The target was an acylphosphatase from an uncultured Roseobacter sp.: MTCGAILTLTGQLSAESALPWIHHRGQLLNLAGWVRREDDQTIRMALAGPEPLIEAMEIACSLGPGDVLVDTITRARHTFDEKPDTFVML

The starting binder was a 118-residue nanobody: EVQLVESGGGLVQPGGSLRLSCAASGYTFSIYANGWYRQAPGKGREFVAAISSSGTTLYADSVKGRFTISRDNSKNTVYLQMNSLRAEDTAVYYCAAVYLGPLNIKYWGQGTQVTVSS

Here is the predicted structure of the unmutated complex.
């Protein structure tokens, strides 16, 4: 079963390595969707995939990337207008 | 009061093995995800491994195939079996607990030292 979710990461997220790390993690989990930096304190992603893998992504973001401090993650249900088949960095 | 207490660290030769334990109390263990991260002197935090409440595991690329995370709900304990240890695995290893609700709740322990030295 494929689920859709928006994860919003808030914290001290300015390190350039953070977005590529998150992108790589999502690809390894075979999730689809997108990830982008909103600003130095906010990274947002939309994920499509099985619920256990979306949960794994949320856990990974909570514990790493190593060069940043993720203070909070919020998760919201998301409906994609067109179902994605790849995970892109915007 | 939530507590996460790591143990099992120590000094080991390259190629050796260690098993870390993380004893948890003060929260409903079965509904939290758990994980390990590590920090070497002068370096940032590094994600190591995590296991969801349903048993889904994930690993950092640098440890995949060598480390195994597991959990035992009857003992409220998370384990990290570390095999084929290398000098670059030297770090303080921290256990963490994460609640994946509408608002994430995170707890972490005080850490246990792992030193891999020839």
């Amino acid at each position: 079963m494929t689920c859709g979710a928006i994860l919003t990461l808030t914290g001290q997220l300015s390190a350039e390595s953070a977005l590529p790390w998150i992108h790589h993690r999502g690809q390894l989990l075979n999730l689809a969707g997108w990830v982008r930096r909103e600003d130095d304190q906010t990274i947002r992603m939309a994920l499509a995939g099985p619920e256990p893998l979306i949960e794994a992504m949320e856990i990974a973001c909570s514990l790493g990337p190593g060069d940043v401090l993720v203070d909070t993650i919020t998760r919201a249900r998301h409906t994609f207008d067109e179902k994605p088949d790849t995970f892109v960095m915007l | 009061e939530v507590q996460l207490v790591e143990s099992g660290g120590g000094l080991v030769q390259p190629g050796g093995s260690l098993r870390l334990s993380c004893a948890a109390s003060g929260y409903t263990f079965s509904i939290y995800a758990n994980g390990w991260y590590r920090q070497a002197p002068g370096k940032g935090r590094e994600f190591v491994a995590a296991i969801s409440s349903s048993g889904t595991t994930l690993y950092a690329d640098s440890v995949k195939g060598r480390f195994t995370i597991s959990r035992d709900n009857s003992k409220n304990t998370v384990y990290l079996q570390m095999n084929s240890l290398r000098a670059e695995d030297t770090a303080v290893y921290y256990c963490a607990a994460v609640y994946l609700g509408p608002l994430n709740i995170k707890y972490w322990g005080q850490g246990t030292q792992v030193t891999v030295s020839s």

The site centred on the target helix running from E51 to L63, where A56, I59, A60 and L63 offered a hydrophobic surface beside the acidic E51, E55 and E58. It was flanked by a second helix bearing W21, H24 and R25, and by the strand from V70 to R75. The nanobody began with its CDRs against the central helix, CDR3 reaching on to the strand, and framework residues F47 and D61 against the second helix. Numbering is sequential along each chain and follows no antibody scheme. All structures and binding effects here were computed, and none was measured.

With A50->K in CDR2, affinity for the target was predicted to fall sharply. The alanine had only grazed target I59 and L63, and the variant could not be placed reliably on the target. A long, charged side chain probably fitted poorly against those hydrophobic residues.

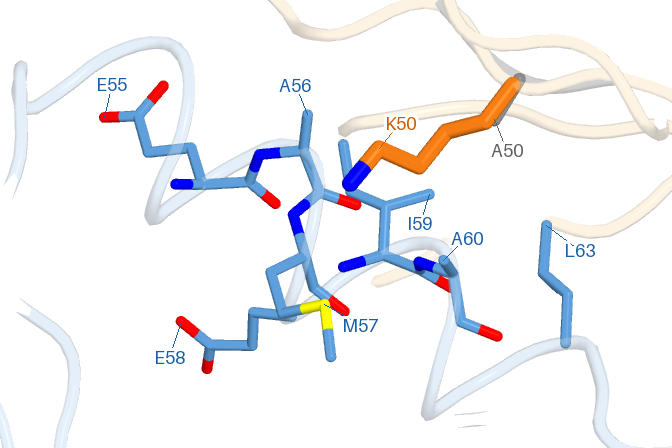
A50->K is overlaid on the earlier pose near target I59 and L63, with the old side chain gray, the new one orange and target residues blue. In every panel, a dashed line is a polar contact in that particular model; some don't hold up in repeat predictions, and the text doesn't count them.

What A33->V, V98->I and N104->R produced together was much weaker predicted binding. In the starting design, A33 lay against target I59 and V98 against target S62 and L63, while N104 hydrogen-bonded to target E58 and touched I73. All three replacements were larger, so crowding was plausible, but no dependable complex emerged to show where.

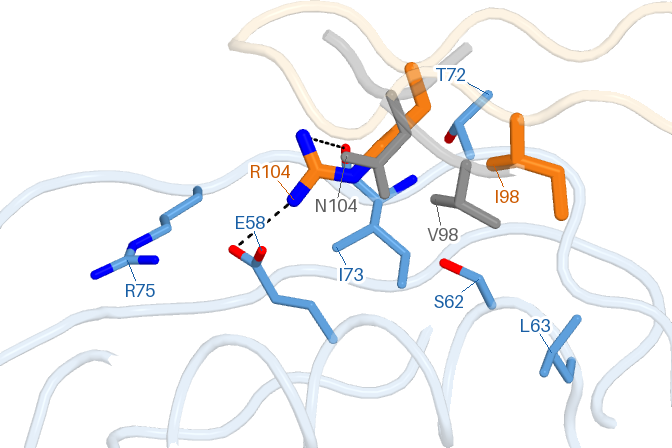
N104->R and V98->I are shown with target E58, S62, L63 and I73.

Carrying S54->N, L58->I and L100->A, the binder formed a far weaker modelled interaction than the starting design. Its S54 had only brushed target E55, but L58 had covered target A56 and A60, and L100 had rested on target E55, E58 and I59. Reshaping one leucine and truncating the other may have cost packing along the helix, although their effects could not be separated.

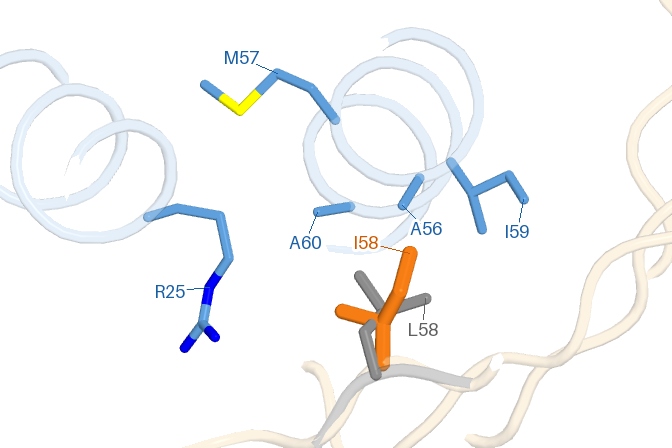
L58->I is overlaid on the earlier pose beside target A56 and A60.

The L100->H variant's computed affinity decreased steeply, and no convincing binding mode remained. This single mutation marked position 100 in CDR3 as sensitive. A rigid, mostly neutral imidazole perhaps could neither follow the target's E55, E58 and I59 as leucine had nor pair strongly with the glutamates.

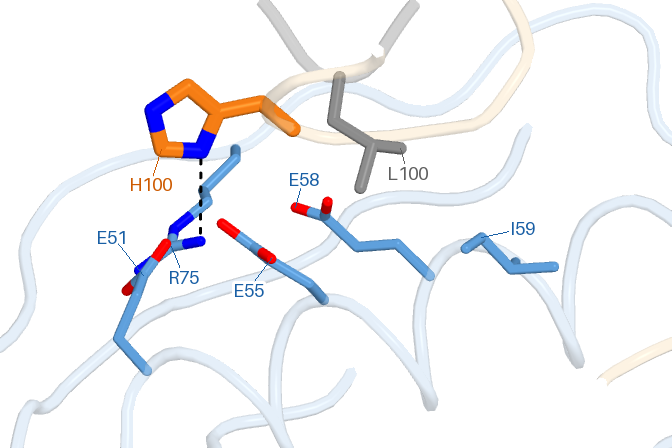
L100->H is shown with target E55, E58 and I59.

When S53->T, L58->M and Y99->K were introduced, predicted binding improved. Binder S53 had made no lasting contact, whereas T53 hydrogen-bonded to target E55. M58 kept the leucine's contact with target A56 but not with A60, and binder T56 now settled on A56 too. Neither tyrosine nor lysine at 99 engaged the target steadily. The new hydrogen bond was an attractive explanation, but no mutation was tested alone. All three were carried forward in what became the current lead.

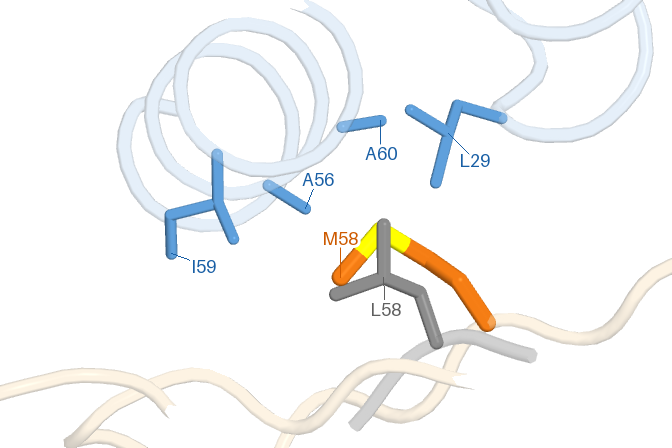
L58->M is shown with target L29, A56, I59 and A60.

With N104->R added to that lead, affinity was expected to drop a long way. By now the asparagine made only glancing contact with target E58, S62 and I73. Arginine might in principle have paired with E58, yet the variant found no clear placement, which suggested that this part of CDR3 had little room for it.

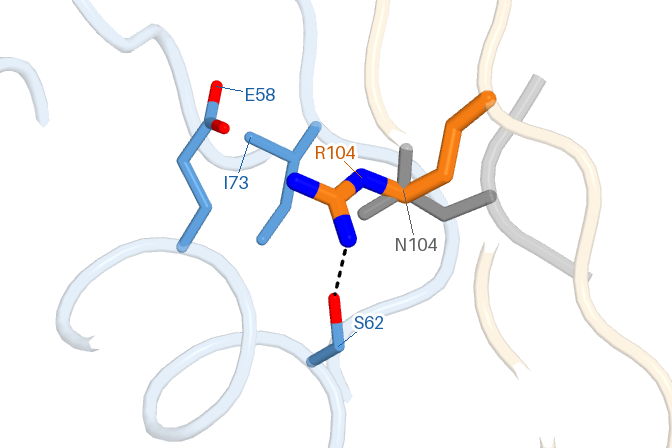
N104->R is shown with target E58, S62 and I73.

The combination of A33->L, L100->K and K106->I produced much weaker computed binding. It altered the binder's packing on target I59 at both 33 and 100, and removed the K106 amine, whose hydrogen bonds to the backbone of target S62 and V70 an isoleucine side chain cannot make. With so much changed and no trustworthy structure, lysine at 100 could not be judged separately.

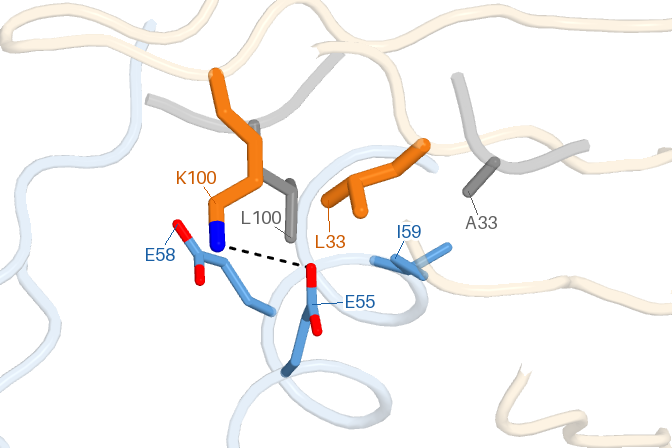
L100->K and A33->L are shown with target E55, E58 and I59.

Carrying A50->P, S52->K and L100->W, the nanobody was predicted to bind far less well than the current lead. Its A50 and S52 had both sat just within reach of target I59. Proline could have distorted the strand entering CDR2, while lysine and tryptophan brought bulk toward the target helix, but the new contacts could not be established.

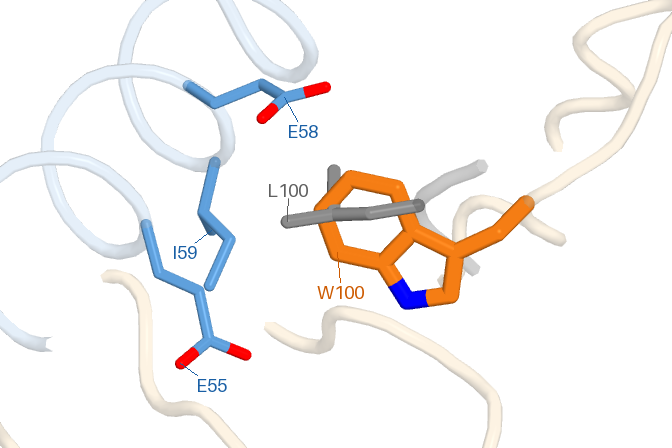
L100->W is overlaid on the earlier pose beside target E55, E58 and I59.

For the variant with S52->L, Y59->E and L100->Y, modelled affinity decreased greatly. Binder Y59 had bonded to target R25 through its backbone, so glutamate need not have gained anything from that nearby positive charge. Larger residues at 52 and 100 may also have crowded target I59, though no credible complex was available to confirm it.

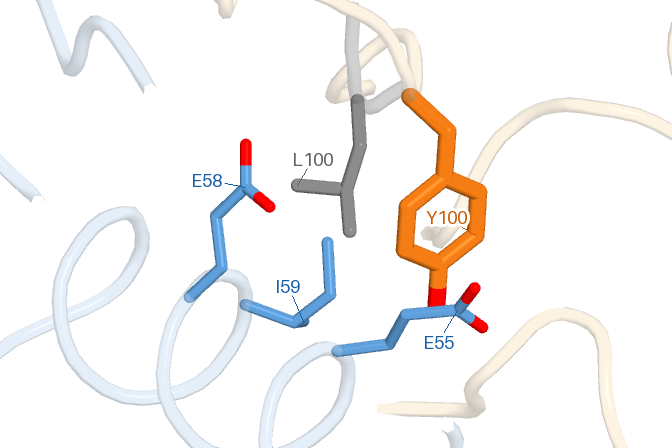
L100->Y is shown with target E55, E58 and I59.

When A33->V, T56->L and Y59->L went into the current lead, predicted binding declined severely. Binder A33 and T56 had fitted against target I59 and A56, respectively, and Y59 had supplied the backbone bond to target R25. Extra hydrophobic bulk helps only where there is space, and these contacts may already have been snug.

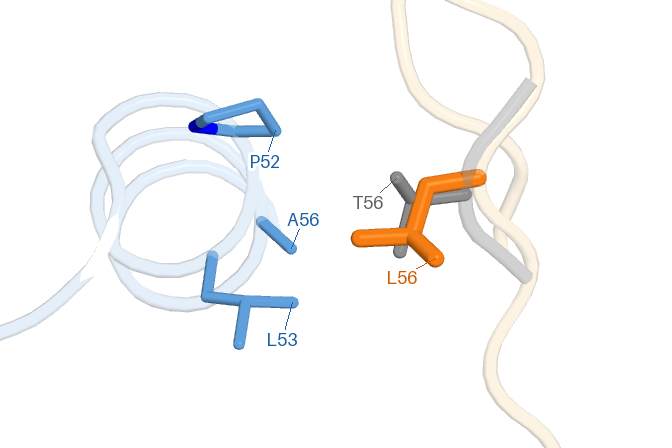
T56->L is overlaid on the earlier pose near target P52, L53 and A56.

With G35->R, T56->V and Y59->K, the expected affinity was again far lower. Binder G35 had lain at the edge of target L63, an unpromising spot for a large cation. Valine kept the shape of T56, which had touched target A56, but lacked its hydroxyl, and lysine at 59 put positive charge near target R25. Any of these could have contributed.

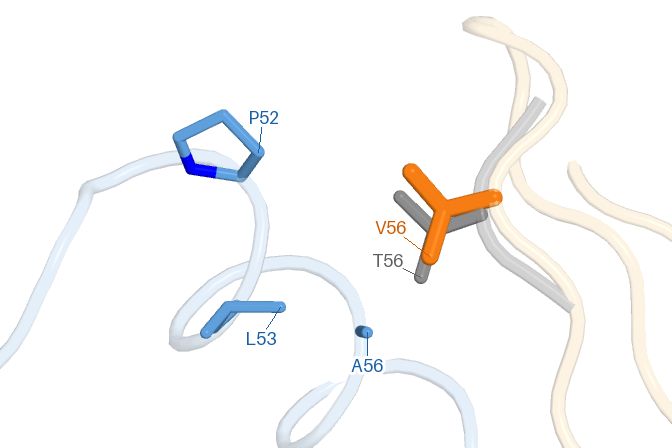
T56->V is overlaid on the earlier pose near target P52, L53 and A56.

What L100->R produced was tighter predicted binding, and this variant became the current lead. Arginine kept the leucine's packing against target E55 and E58, gave up I59, and formed salt bridges with target E51 and E58. Its long stem and charged tip apparently suited this acidic patch enough to offset the proximity of target R75. Elsewhere, binder S54 gained a hydrogen bond to target E55, V98 reached target I59, and P102 made a backbone-to-backbone bond with target I73, while K106 lost its bond to target V70.

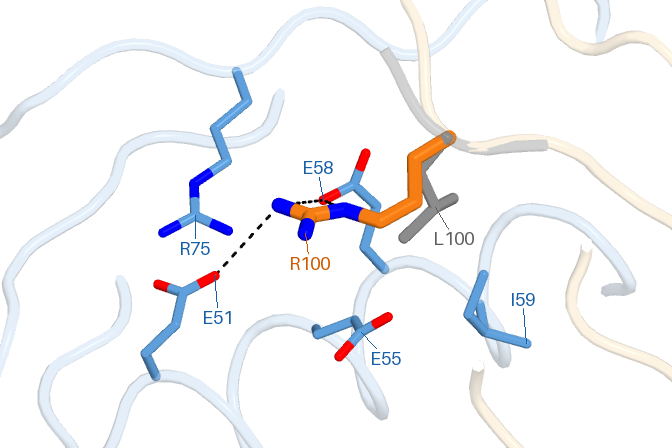
L100->R is shown with target E51, E55, E58, I59 and R75.

Carrying G35->L, M58->E and Y59->F, the binder made a much weaker computed interaction than the new lead. Its M58 had been lying on target A56 and I59, where a carboxylate would probably be costly to bury. Leucine at 35 also added bulk near target L63. The conservative change at 59 could not be assessed in that company.

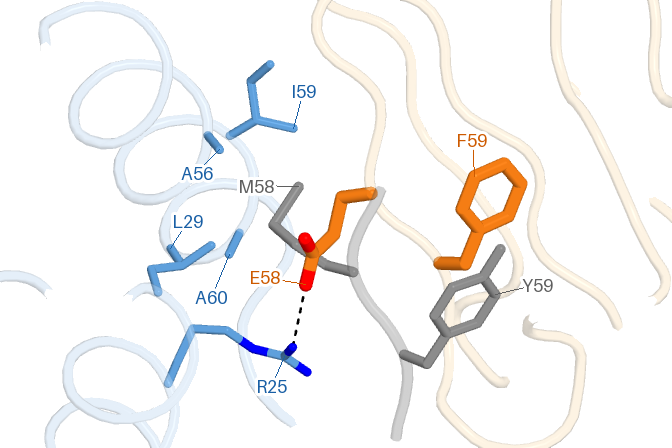
M58->E and Y59->F are shown with target R25, L29, A56 and I59.

The variant combining T56->S, Y59->R and R100->M lost a great deal of predicted affinity. Methionine could not keep the salt bridges to target E51 and E58, serine offered less surface to target A56, and arginine at 59 might have repelled target R25. Without a settled complex, these remained inferences.

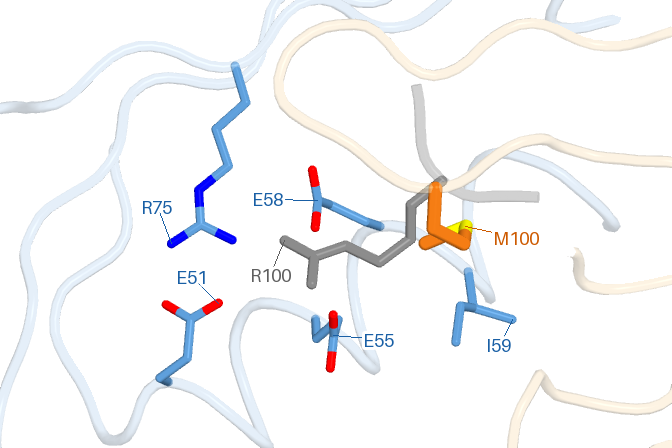
R100->M is shown with target E51, E55, E58 and R75.

When A33->V was introduced alone, modelled binding declined drastically. The alanine's methyl group had sat directly against target I59, and two more carbons were enough to leave the binder without a well-defined position. This suggested a tight steric limit in CDR1, consistent with the earlier combinations containing valine or leucine here.

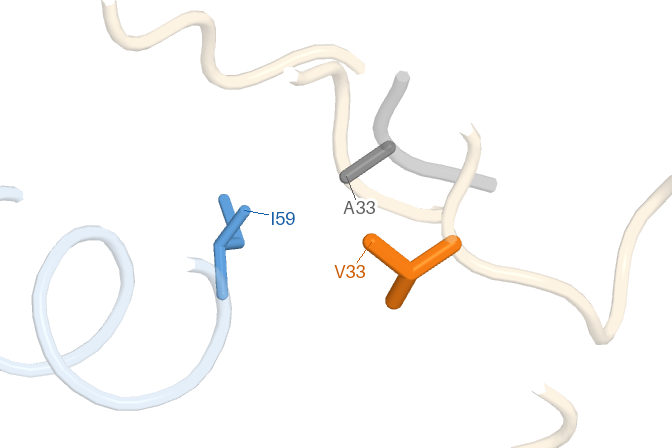
A33->V is shown with target I59.

With T53->L, affinity was predicted to increase, and the mutation was kept. The threonine's hydrogen bond to target E55 gave way to one from the leucine's backbone. Meanwhile binder S52 gained its own hydrogen bond to E55 and packed against target A56 and I59. The leucine side chain had no evident partner, so the benefit probably came from a better seating of CDR2.

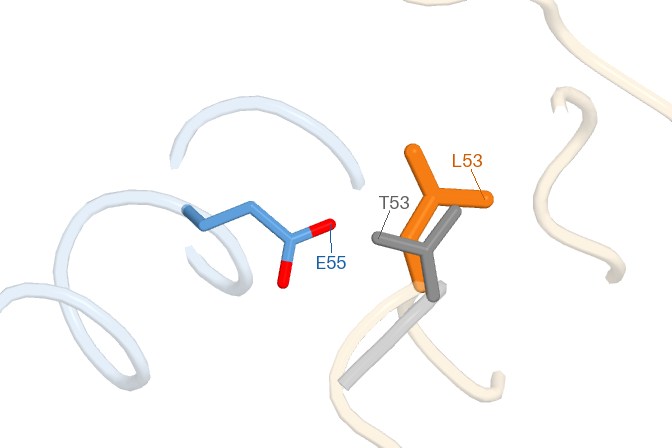
T53->L is shown with target E55.

That variant was the best overall, with a confidently modelled interface and far better predicted binding than the start. It carried S53->L, L58->M, Y99->K and L100->R: EVQLVESGGGLVQPGGSLRLSCAASGYTFSIYANGWYRQAPGKGREFVAAISLSGTTMYADSVKGRFTISRDNSKNTVYLQMNSLRAEDTAVYYCAAVKRGPLNIKYWGQGTQVTVSS

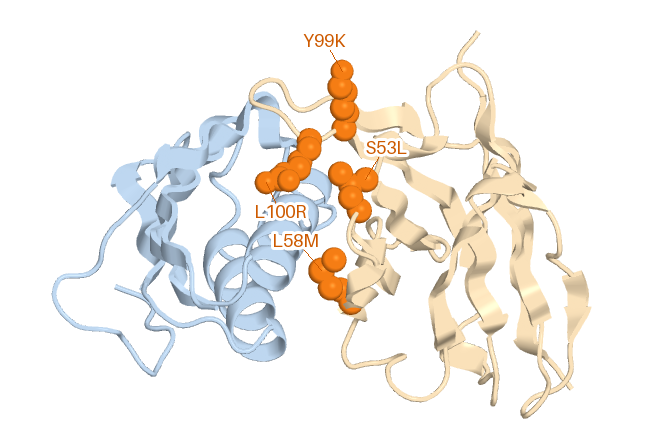
The final complex is shown with the target pale blue, the binder pale orange and the side chains that differ from the start as orange spheres.

Taken together, the predictions favored a binder that fitted closely over the target's hydrophobic helix face and met its acidic edge with polar groups. That meant alanine at binder position 33 against target I59, with G35, A50 and S52 left small, and nonpolar packing from M58 on target L29 and A56 and from V98 on target I59 and L63. At the acidic edge, they favored arginine at 100, paired in the final model with target E58, and a CDR2 in which S52, the L53 backbone and S54 all hydrogen-bonded to target E55.

Around that core, binder P102 and N104 bonded to the backbone of the target strand, Y37 and K106 bonded to the target backbone around L63, and F47, the Y59 backbone and D61 engaged target W21, R25 and H24, respectively. The clearest things to avoid were valine at 33, lysine at 50, histidine at 100 and arginine at 104, each of which was predicted to weaken binding greatly by itself. Replacements at 35, 52, 54, 56, 59, 98 and 106 fared badly too, but were tried only in combinations, so the case for preserving those residues was less certain.